# Editing a nanobody against an MqsR family toxin

The target is a bacterial type II toxin-antitoxin system MqsR family toxin.

Target sequence: MEKRKPHYGLDALKMLLLHESTRIVTRSGRLGAAMLGYFDDEAMVSRVIRLVPREFYKSMTTYGNSRIWQDVYRTKDGNVGIYVKLQKSLDGKGVIISFKPLDEEVV

Starting nanobody, numbered sequentially: QVKLEESGGGLVQAGGSLRLSCAASGSTFDIFAMGWFRQAPGKEREFVADILSKSGKTYYADSVKGRFTIYRDNYKNTVYLQMNSLKPEDTAVYYCNALMKSDLEIYWGQGTQVTVSS

Backbone model:
């Protein structure tokens, strides 16, 4: 399922992601971030903190669980597009699910 | 349930200083972190600074590092934002917030206006 409204408050996600005890970064997120030159969780978080609501792209549910929403943001670092997918975990932590190069067509 | 009350905003000349205060009442033992966001006219609300209630570890936005200091008074459940070397770009409504342990939700104050004139 998809929707065009954020499921989570962006500022709330930012607050959760700032603190290691309330943050989860997936292995997939770390691998994608490394391709972009973001080599630790703090670098990834620093970029996520600068996201703005206008960069929201969509919210979507997972294939295996239609009750868990994931918010997708599309942003840039210079000329390089970044696909960022965020959620809360079941216990309310902030989760970076994806942080990877955005697949955009070259002009 | 927590209530947050900001104070200390005002008008100040560029290069000057202000200290914002945020007093927490109610479920204060449930507070995990307190912090500040700000919103300038026509702009999105942005993170400024944050402090963990137990350890006192602090976090700052890059735009304020070295100029702003967040700290707390454990006796009064009050968090302060010392703002030095103020610039016109710092003009905004400053919102105190608290992240609560029990539900990991964020609660907001009503905001206090800071205006930095050139």
């Amino acid at each position: 399922m998809e929707k065009r409204k954020p499921h989570y408050g962006l500022d709330a996600l930012k607050m959760l992601l700032l603190h290691e005890s309330t943050r989860i970064v997936t292995r997939s997120g770390r691998l994608g971030a490394a391709m972009l030159g973001y080599f630790d969780d703090e670098a990834m978080v620093s970029r996520v903190i600068r996201l703005v609501p206008r960069e929201f792209y969509k919210s979507m549910t997972t294939y295996g669980n239609s009750r868990i929403w994931q918010d997708v943001y599309r942003t840039k670092d210079g000329n390089v597009g970044i696909y960022v997918k965020l959620q809360k975990s079941l216990d309310g932590k902030g989760v970076i699910i994806s942080f990877k190069p955005l697949d955009e067509e070259v002009v | 349930q927590v209530k947050l009350e900001e104070s200390g905003g005002g008008l100040v000349q560029a290069g000057g200083s202000l200290r914002l205060s945020c007093a927490a009442s109610g479920s204060t033992f449930d507070i995990f972190a307190m912090g500040w966001f700000r919103q300038a006219p026509g702009k999105e609300r942005e993170f400024v600074a944050d402090i963990l209630s137990k350890s006192g570890k602090t976090y700052y936005a890059d735009s304020v590092k070295g100029r702003f200091t967040i700290y707390r008074d454990n006796y009064k459940n009050t968090v302060y934002l010392q703002m030095n070397s103020l610039k016109p770009e710092d003009t905004a409504v400053y919102y105190c917030n608290a992240l609560m342990k029990s539900d990991l939700e964020i609660y907001w104050g009503q905001g206090t206006q800071v205006t930095v004139s050139s």

All structures and binding effects here are computed by a model, not measured.

## A33P

Q: What does A33P do in the binder's CDR1?

A: The predicted effect is strongly negative. Ala33 rests against the target's His19, whereas the proline variant has no reliable pose. Proline restricts the backbone and removes its amide hydrogen, which may distort this loop.

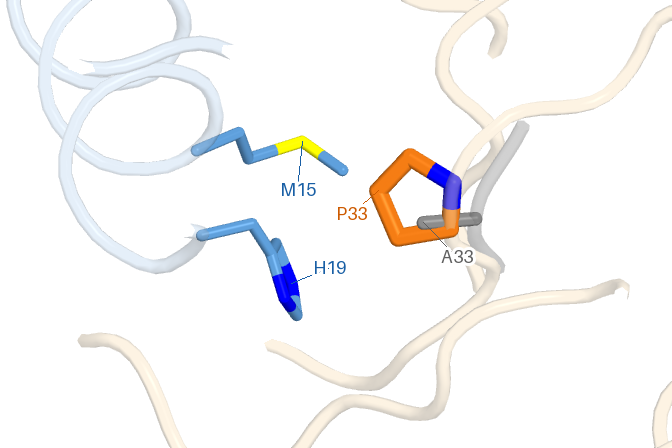
A33P near target Met15 and His19, with the old side chain gray, the new one orange and target residues blue. Each close-up shows one of several predicted models, with close polar atoms joined by dashes; the text follows the consensus of the predictions, so the two can differ.

## Y59P

Q: How does Y59P, in CDR2, fare?

A: Its predicted effect is negative. The binder's Tyr59 lies against target Leu18 and His19, and with proline the model cannot settle on a placement. Losing the broad ring or straining the backbone could be responsible.

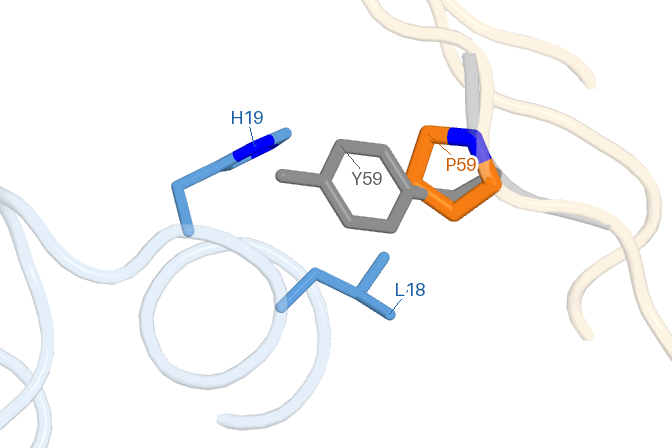
Y59P overlaid on the incumbent's pose, with target Leu18 and His19.

## L52I and I106T

Q: What follows from pairing L52I in CDR2 with I106T in CDR3?

A: Together they have a large negative predicted effect. In the incumbent, Leu52 touches target His19, and Ile106 touches target Ala12 and Met15. The variant's pose is uncertain. Threonine may cover that nonpolar patch poorly, but neither edit is tested alone.

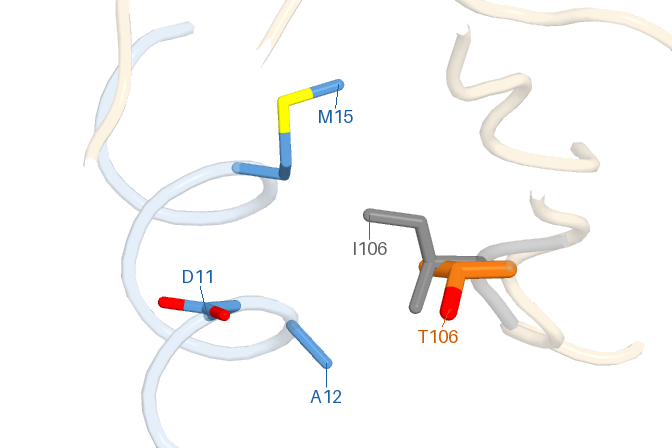
I106T overlaid on the incumbent's pose, with target Asp11, Ala12 and Met15.

## E105Y

Q: What happens with E105Y in CDR3?

A: The predicted effect is sharply negative. The binder's Glu105 forms a salt bridge with target Lys88. Neutral tyrosine cannot replace that charge pairing, which may be why no dependable pose emerges.

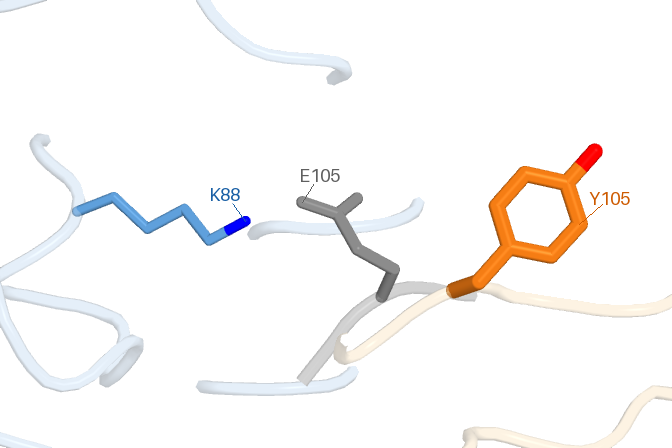
E105Y beside target Lys88.

## E105R

Q: And E105R, at the same position?

A: This predicted effect is also strongly negative, again without a trustworthy pose. Arginine would bring a positive charge toward target Lys88. Both replacements remove the acid, suggesting that the salt bridge matters.

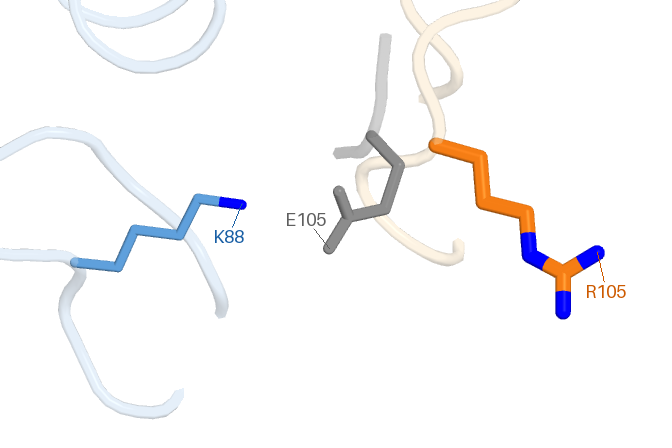
E105R overlaid on the incumbent's pose, with target Lys88.

## D50V

Q: What does D50V do in CDR2?

A: It has a large negative predicted effect. The binder's Asp50 sits against target Met15 and Leu18 and hydrogen-bonds to His19. Valine's side chain cannot make that bond, a plausible reason the model finds no convincing pose.

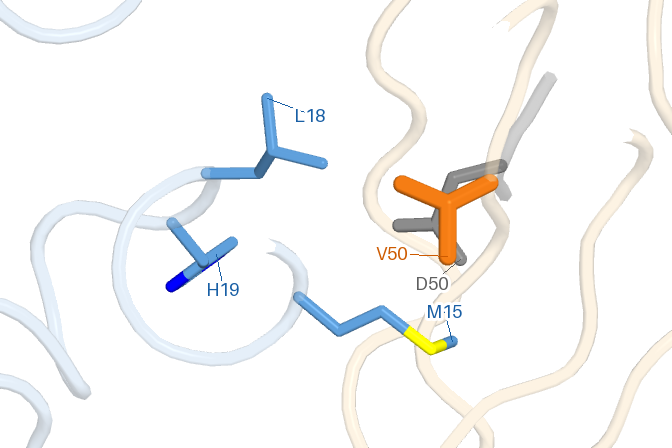
D50V with target Met15, Leu18 and His19.

## L104Q

Q: How does L104Q, in CDR3, compare?

A: The predicted effect is positive, and this variant becomes the incumbent. The binder's Leu104 touches target Thr22, Gly92 and Lys93. Gln104 keeps Gly92, meets Leu16 and makes a backbone hydrogen bond to Lys88. A polar side chain may suit this partly polar edge and let the loop settle differently.

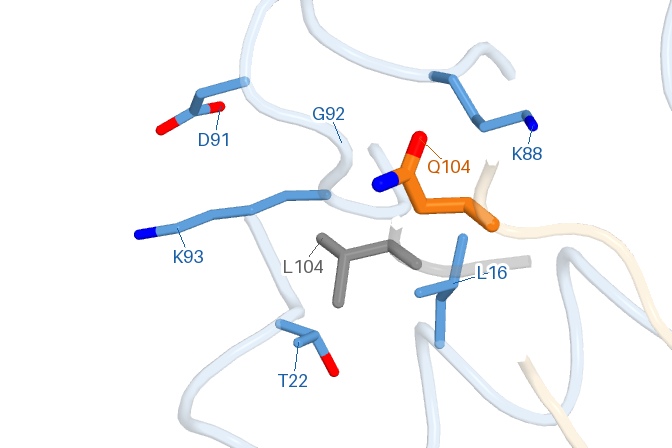
L104Q among target Leu16, Thr22, Lys88, Asp91, Gly92 and Lys93.

## D50E and L99D

Q: What comes of combining D50E in CDR2 with L99D in CDR3?

A: The pair's predicted effect is strongly negative. The incumbent's Asp50 hydrogen-bonds to target His19, and its Leu99 covers target Met15 and Leu16. The variant cannot be placed with confidence. A longer acid may misalign the bond, and a charge against nonpolar residues is usually costly, so either edit could contribute.

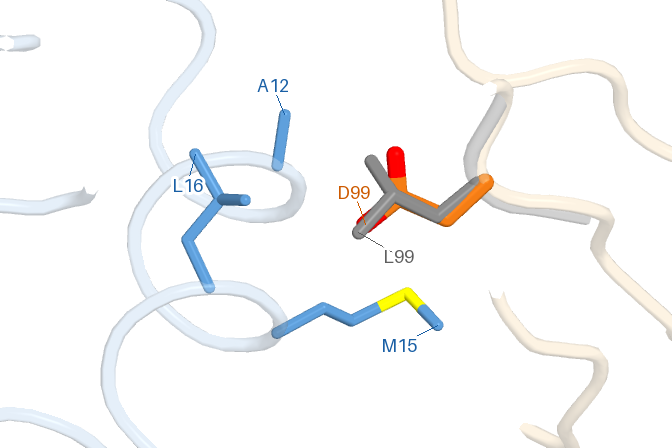
L99D overlaid on the incumbent's pose, with target Ala12, Met15 and Leu16.

## S55D and I106L

Q: What about S55D in CDR2 with I106L in CDR3?

A: The predicted effect is positive, and both edits join the incumbent. Binder position 55 has no consistent target contact before or after. Leu106, like the isoleucine, meets target Asp11, Ala12 and Met15. Elsewhere, the binder's Asp50 gains packing against target His19, while its Glu44 leaves target Pro53. These contacts do not clearly explain the gain, and neither edit can be credited alone.

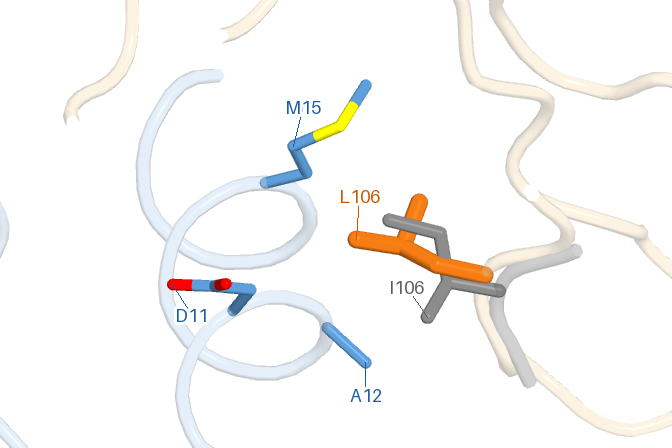
I106L with target Asp11, Ala12 and Met15.

## L52G

Q: What does L52G do in CDR2?

A: Its predicted effect is positive, making this the new incumbent. The binder's Leu52 leans on target His19, which glycine only grazes. However, binder Phe32 and Ala33 now meet His19, and binder Phe47 reaches target Met15. The binder's Asp50 loses its packing on His19 but keeps the hydrogen bond. Removing bulk may let the histidine nestle against CDR1.

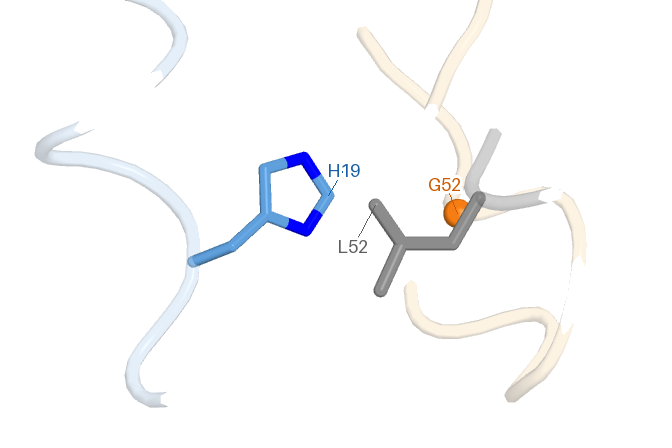
L52G beside target His19.

## L106A

Q: How does L106A, in CDR3, fare?

A: The predicted effect is heavily negative. The binder's Leu106 spans target Asp11, Ala12 and Met15, while alanine reaches only Ala12. Binder Phe47 and Asp50 also lose Met15, although Asn97 gains it. The position seems to need enough bulk to cover this stretch of helix.

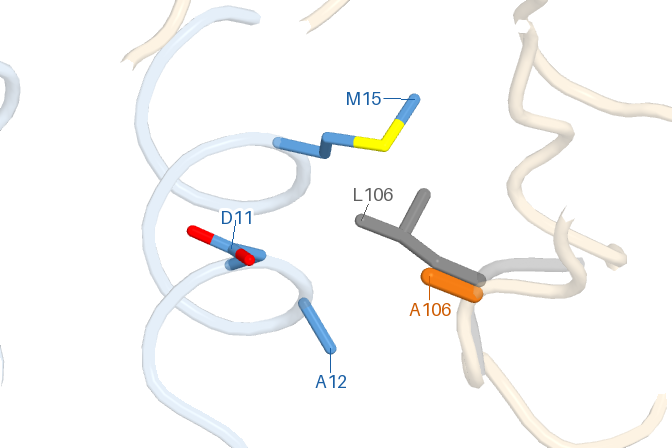
L106A with target Asp11, Ala12 and Met15.

## Y59L

Q: What follows from Y59L in CDR2?

A: A large negative effect is predicted. In the incumbent, Tyr59 lies against target Leu18 and His19 and hydrogen-bonds to the Leu18 backbone. Leucine keeps only the Leu18 packing. Together with the proline variant, this suggests that tyrosine's ring and hydroxyl offer more than a simple nonpolar contact.

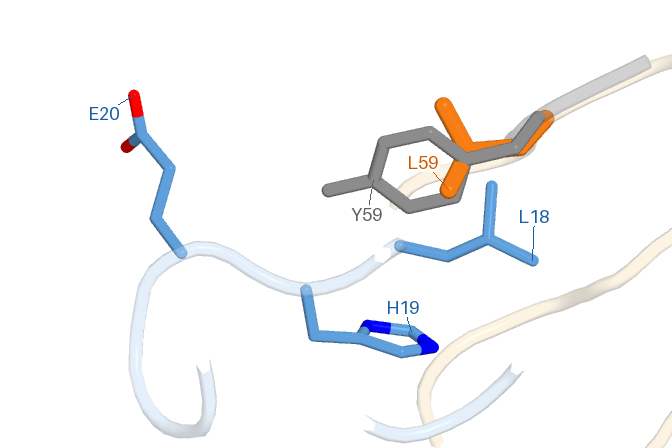
Y59L with target Leu18, His19 and Glu20.

## A33L

Q: What happens with A33L in CDR1?

A: The predicted effect is strongly negative. The binder's Leu33 keeps alanine's contact with target His19 and adds Met15. Binder Asp50 gains packing on His19 and Leu99 on target Ala12, but binder Phe32 loses His19 and Phe47 loses Met15. The larger side chain probably crowds its neighbours, so new contacts need not mean a better fit.

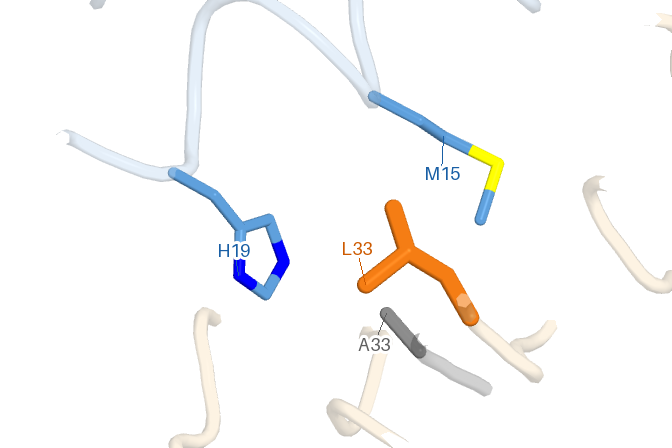
A33L with target Met15 and His19.

## A33L and D50Q

Q: What if A33L is paired with D50Q in CDR2?

A: Here too the predicted effect is strongly negative. The binder's Leu33 again touches target Met15 and His19. Its Gln50 still packs against Met15 and Leu18, but hydrogen-bonds to the Met15 backbone instead of His19. The pose moves: binder Phe47 leaves Met15, Gln104 leaves target Leu16, and Tyr59 loses its bond to the Leu18 backbone. A33L is costly alone, and glutamine does not rescue it.

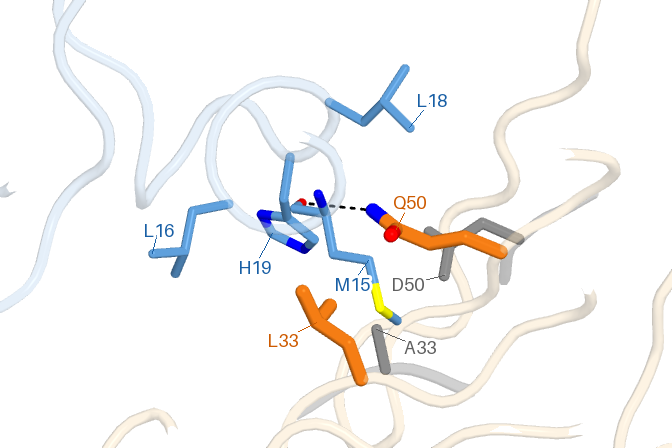
D50Q and A33L with target Met15, Leu16, Leu18 and His19.

## F32L and D50Q

Q: How does D50Q fare alongside F32L in CDR1?

A: The combination has a negative predicted effect. The binder's Phe32 touches target His19 and Thr22, whereas leucine makes no lasting contact. Gln50 again trades the His19 bond for one to the target's Met15 backbone. Binder Ala33 also loses His19, and Trp108 loses target Asp11. Both edits take contacts from the histidine, but this variant cannot separate their costs.

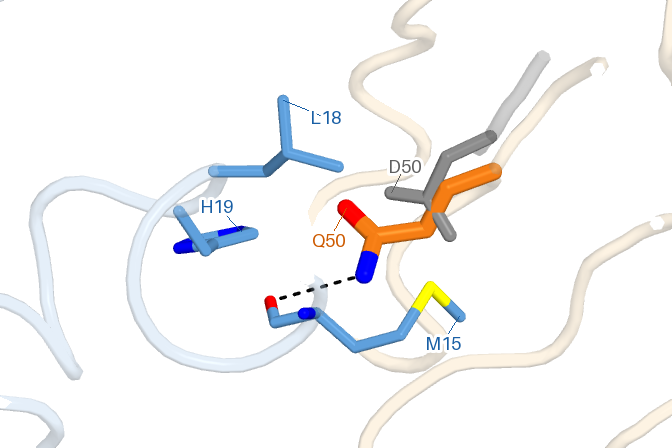
D50Q with target Met15, Leu18 and His19.

## D50Q

Q: What does D50Q do alone?

A: Its predicted effect is negative, so the incumbent stays. The binder's Gln50 keeps its packing against target Met15 and Leu18 and bonds to the Met15 backbone in place of His19. Binder Ala33 loses His19, and Tyr59 loses its bond to the Leu18 backbone. Aspartate's short reach and charge appear to suit the histidine. This edit could also account for much of the loss seen with F32L.

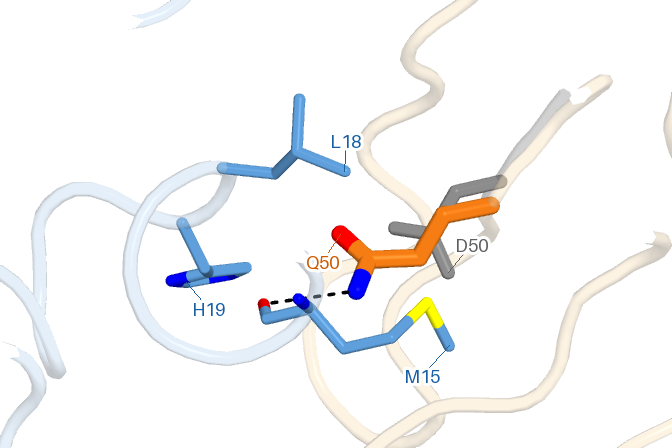
D50Q alone, with target Met15, Leu18 and His19.

## The resulting design

The best design carries L52G, S55D, L104Q and I106L. Their combined predicted effect over the start is strongly positive, and the modelled interface is confident.

Final sequence: QVKLEESGGGLVQAGGSLRLSCAASGSTFDIFAMGWFRQAPGKEREFVADIGSKDGKTYYADSVKGRFTIYRDNYKNTVYLQMNSLKPEDTAVYYCNALMKSDQELYWGQGTQVTVSS

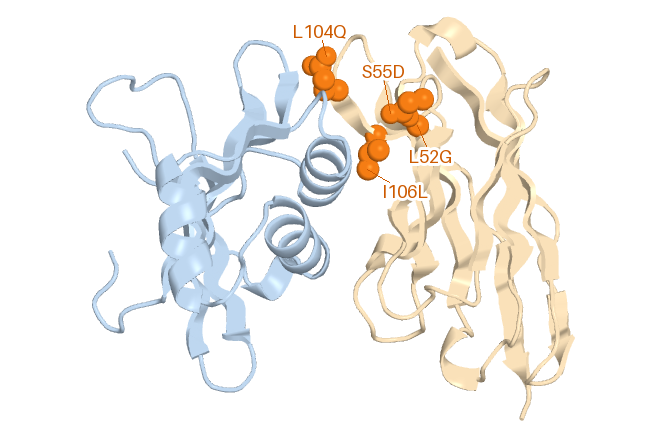
The final complex, with the target pale blue, the binder pale orange and side chains that differ from the start as orange spheres.

## What this target wants

The predictions favor a binder fitted around the target's Asp11 to His19 stretch. At target His19, they favor a short acid at binder position 50, tyrosine at 59, a small residue at 33 and the room left by Gly52. The binder's Phe32 also contacts this histidine, though it is never edited alone.

Over target Ala12, Met15 and Leu16, they favor nonpolar bulk from binder Leu106 and probably Leu99. Near target Lys88, they favor an acid at binder position 105 and glutamine over leucine at 104.

The binder's framework adds contacts that no edit tests: Phe37, Phe47 and Trp108 pack along the same helix, while Arg45 and Glu44 form salt bridges with target Asp11 and Arg54, respectively.

The predictions argue against proline at binder positions 33 and 59, extra bulk at 33, shrinking 106, and replacing Asp50, Tyr59 or Glu105 with residues that lose their polar interactions.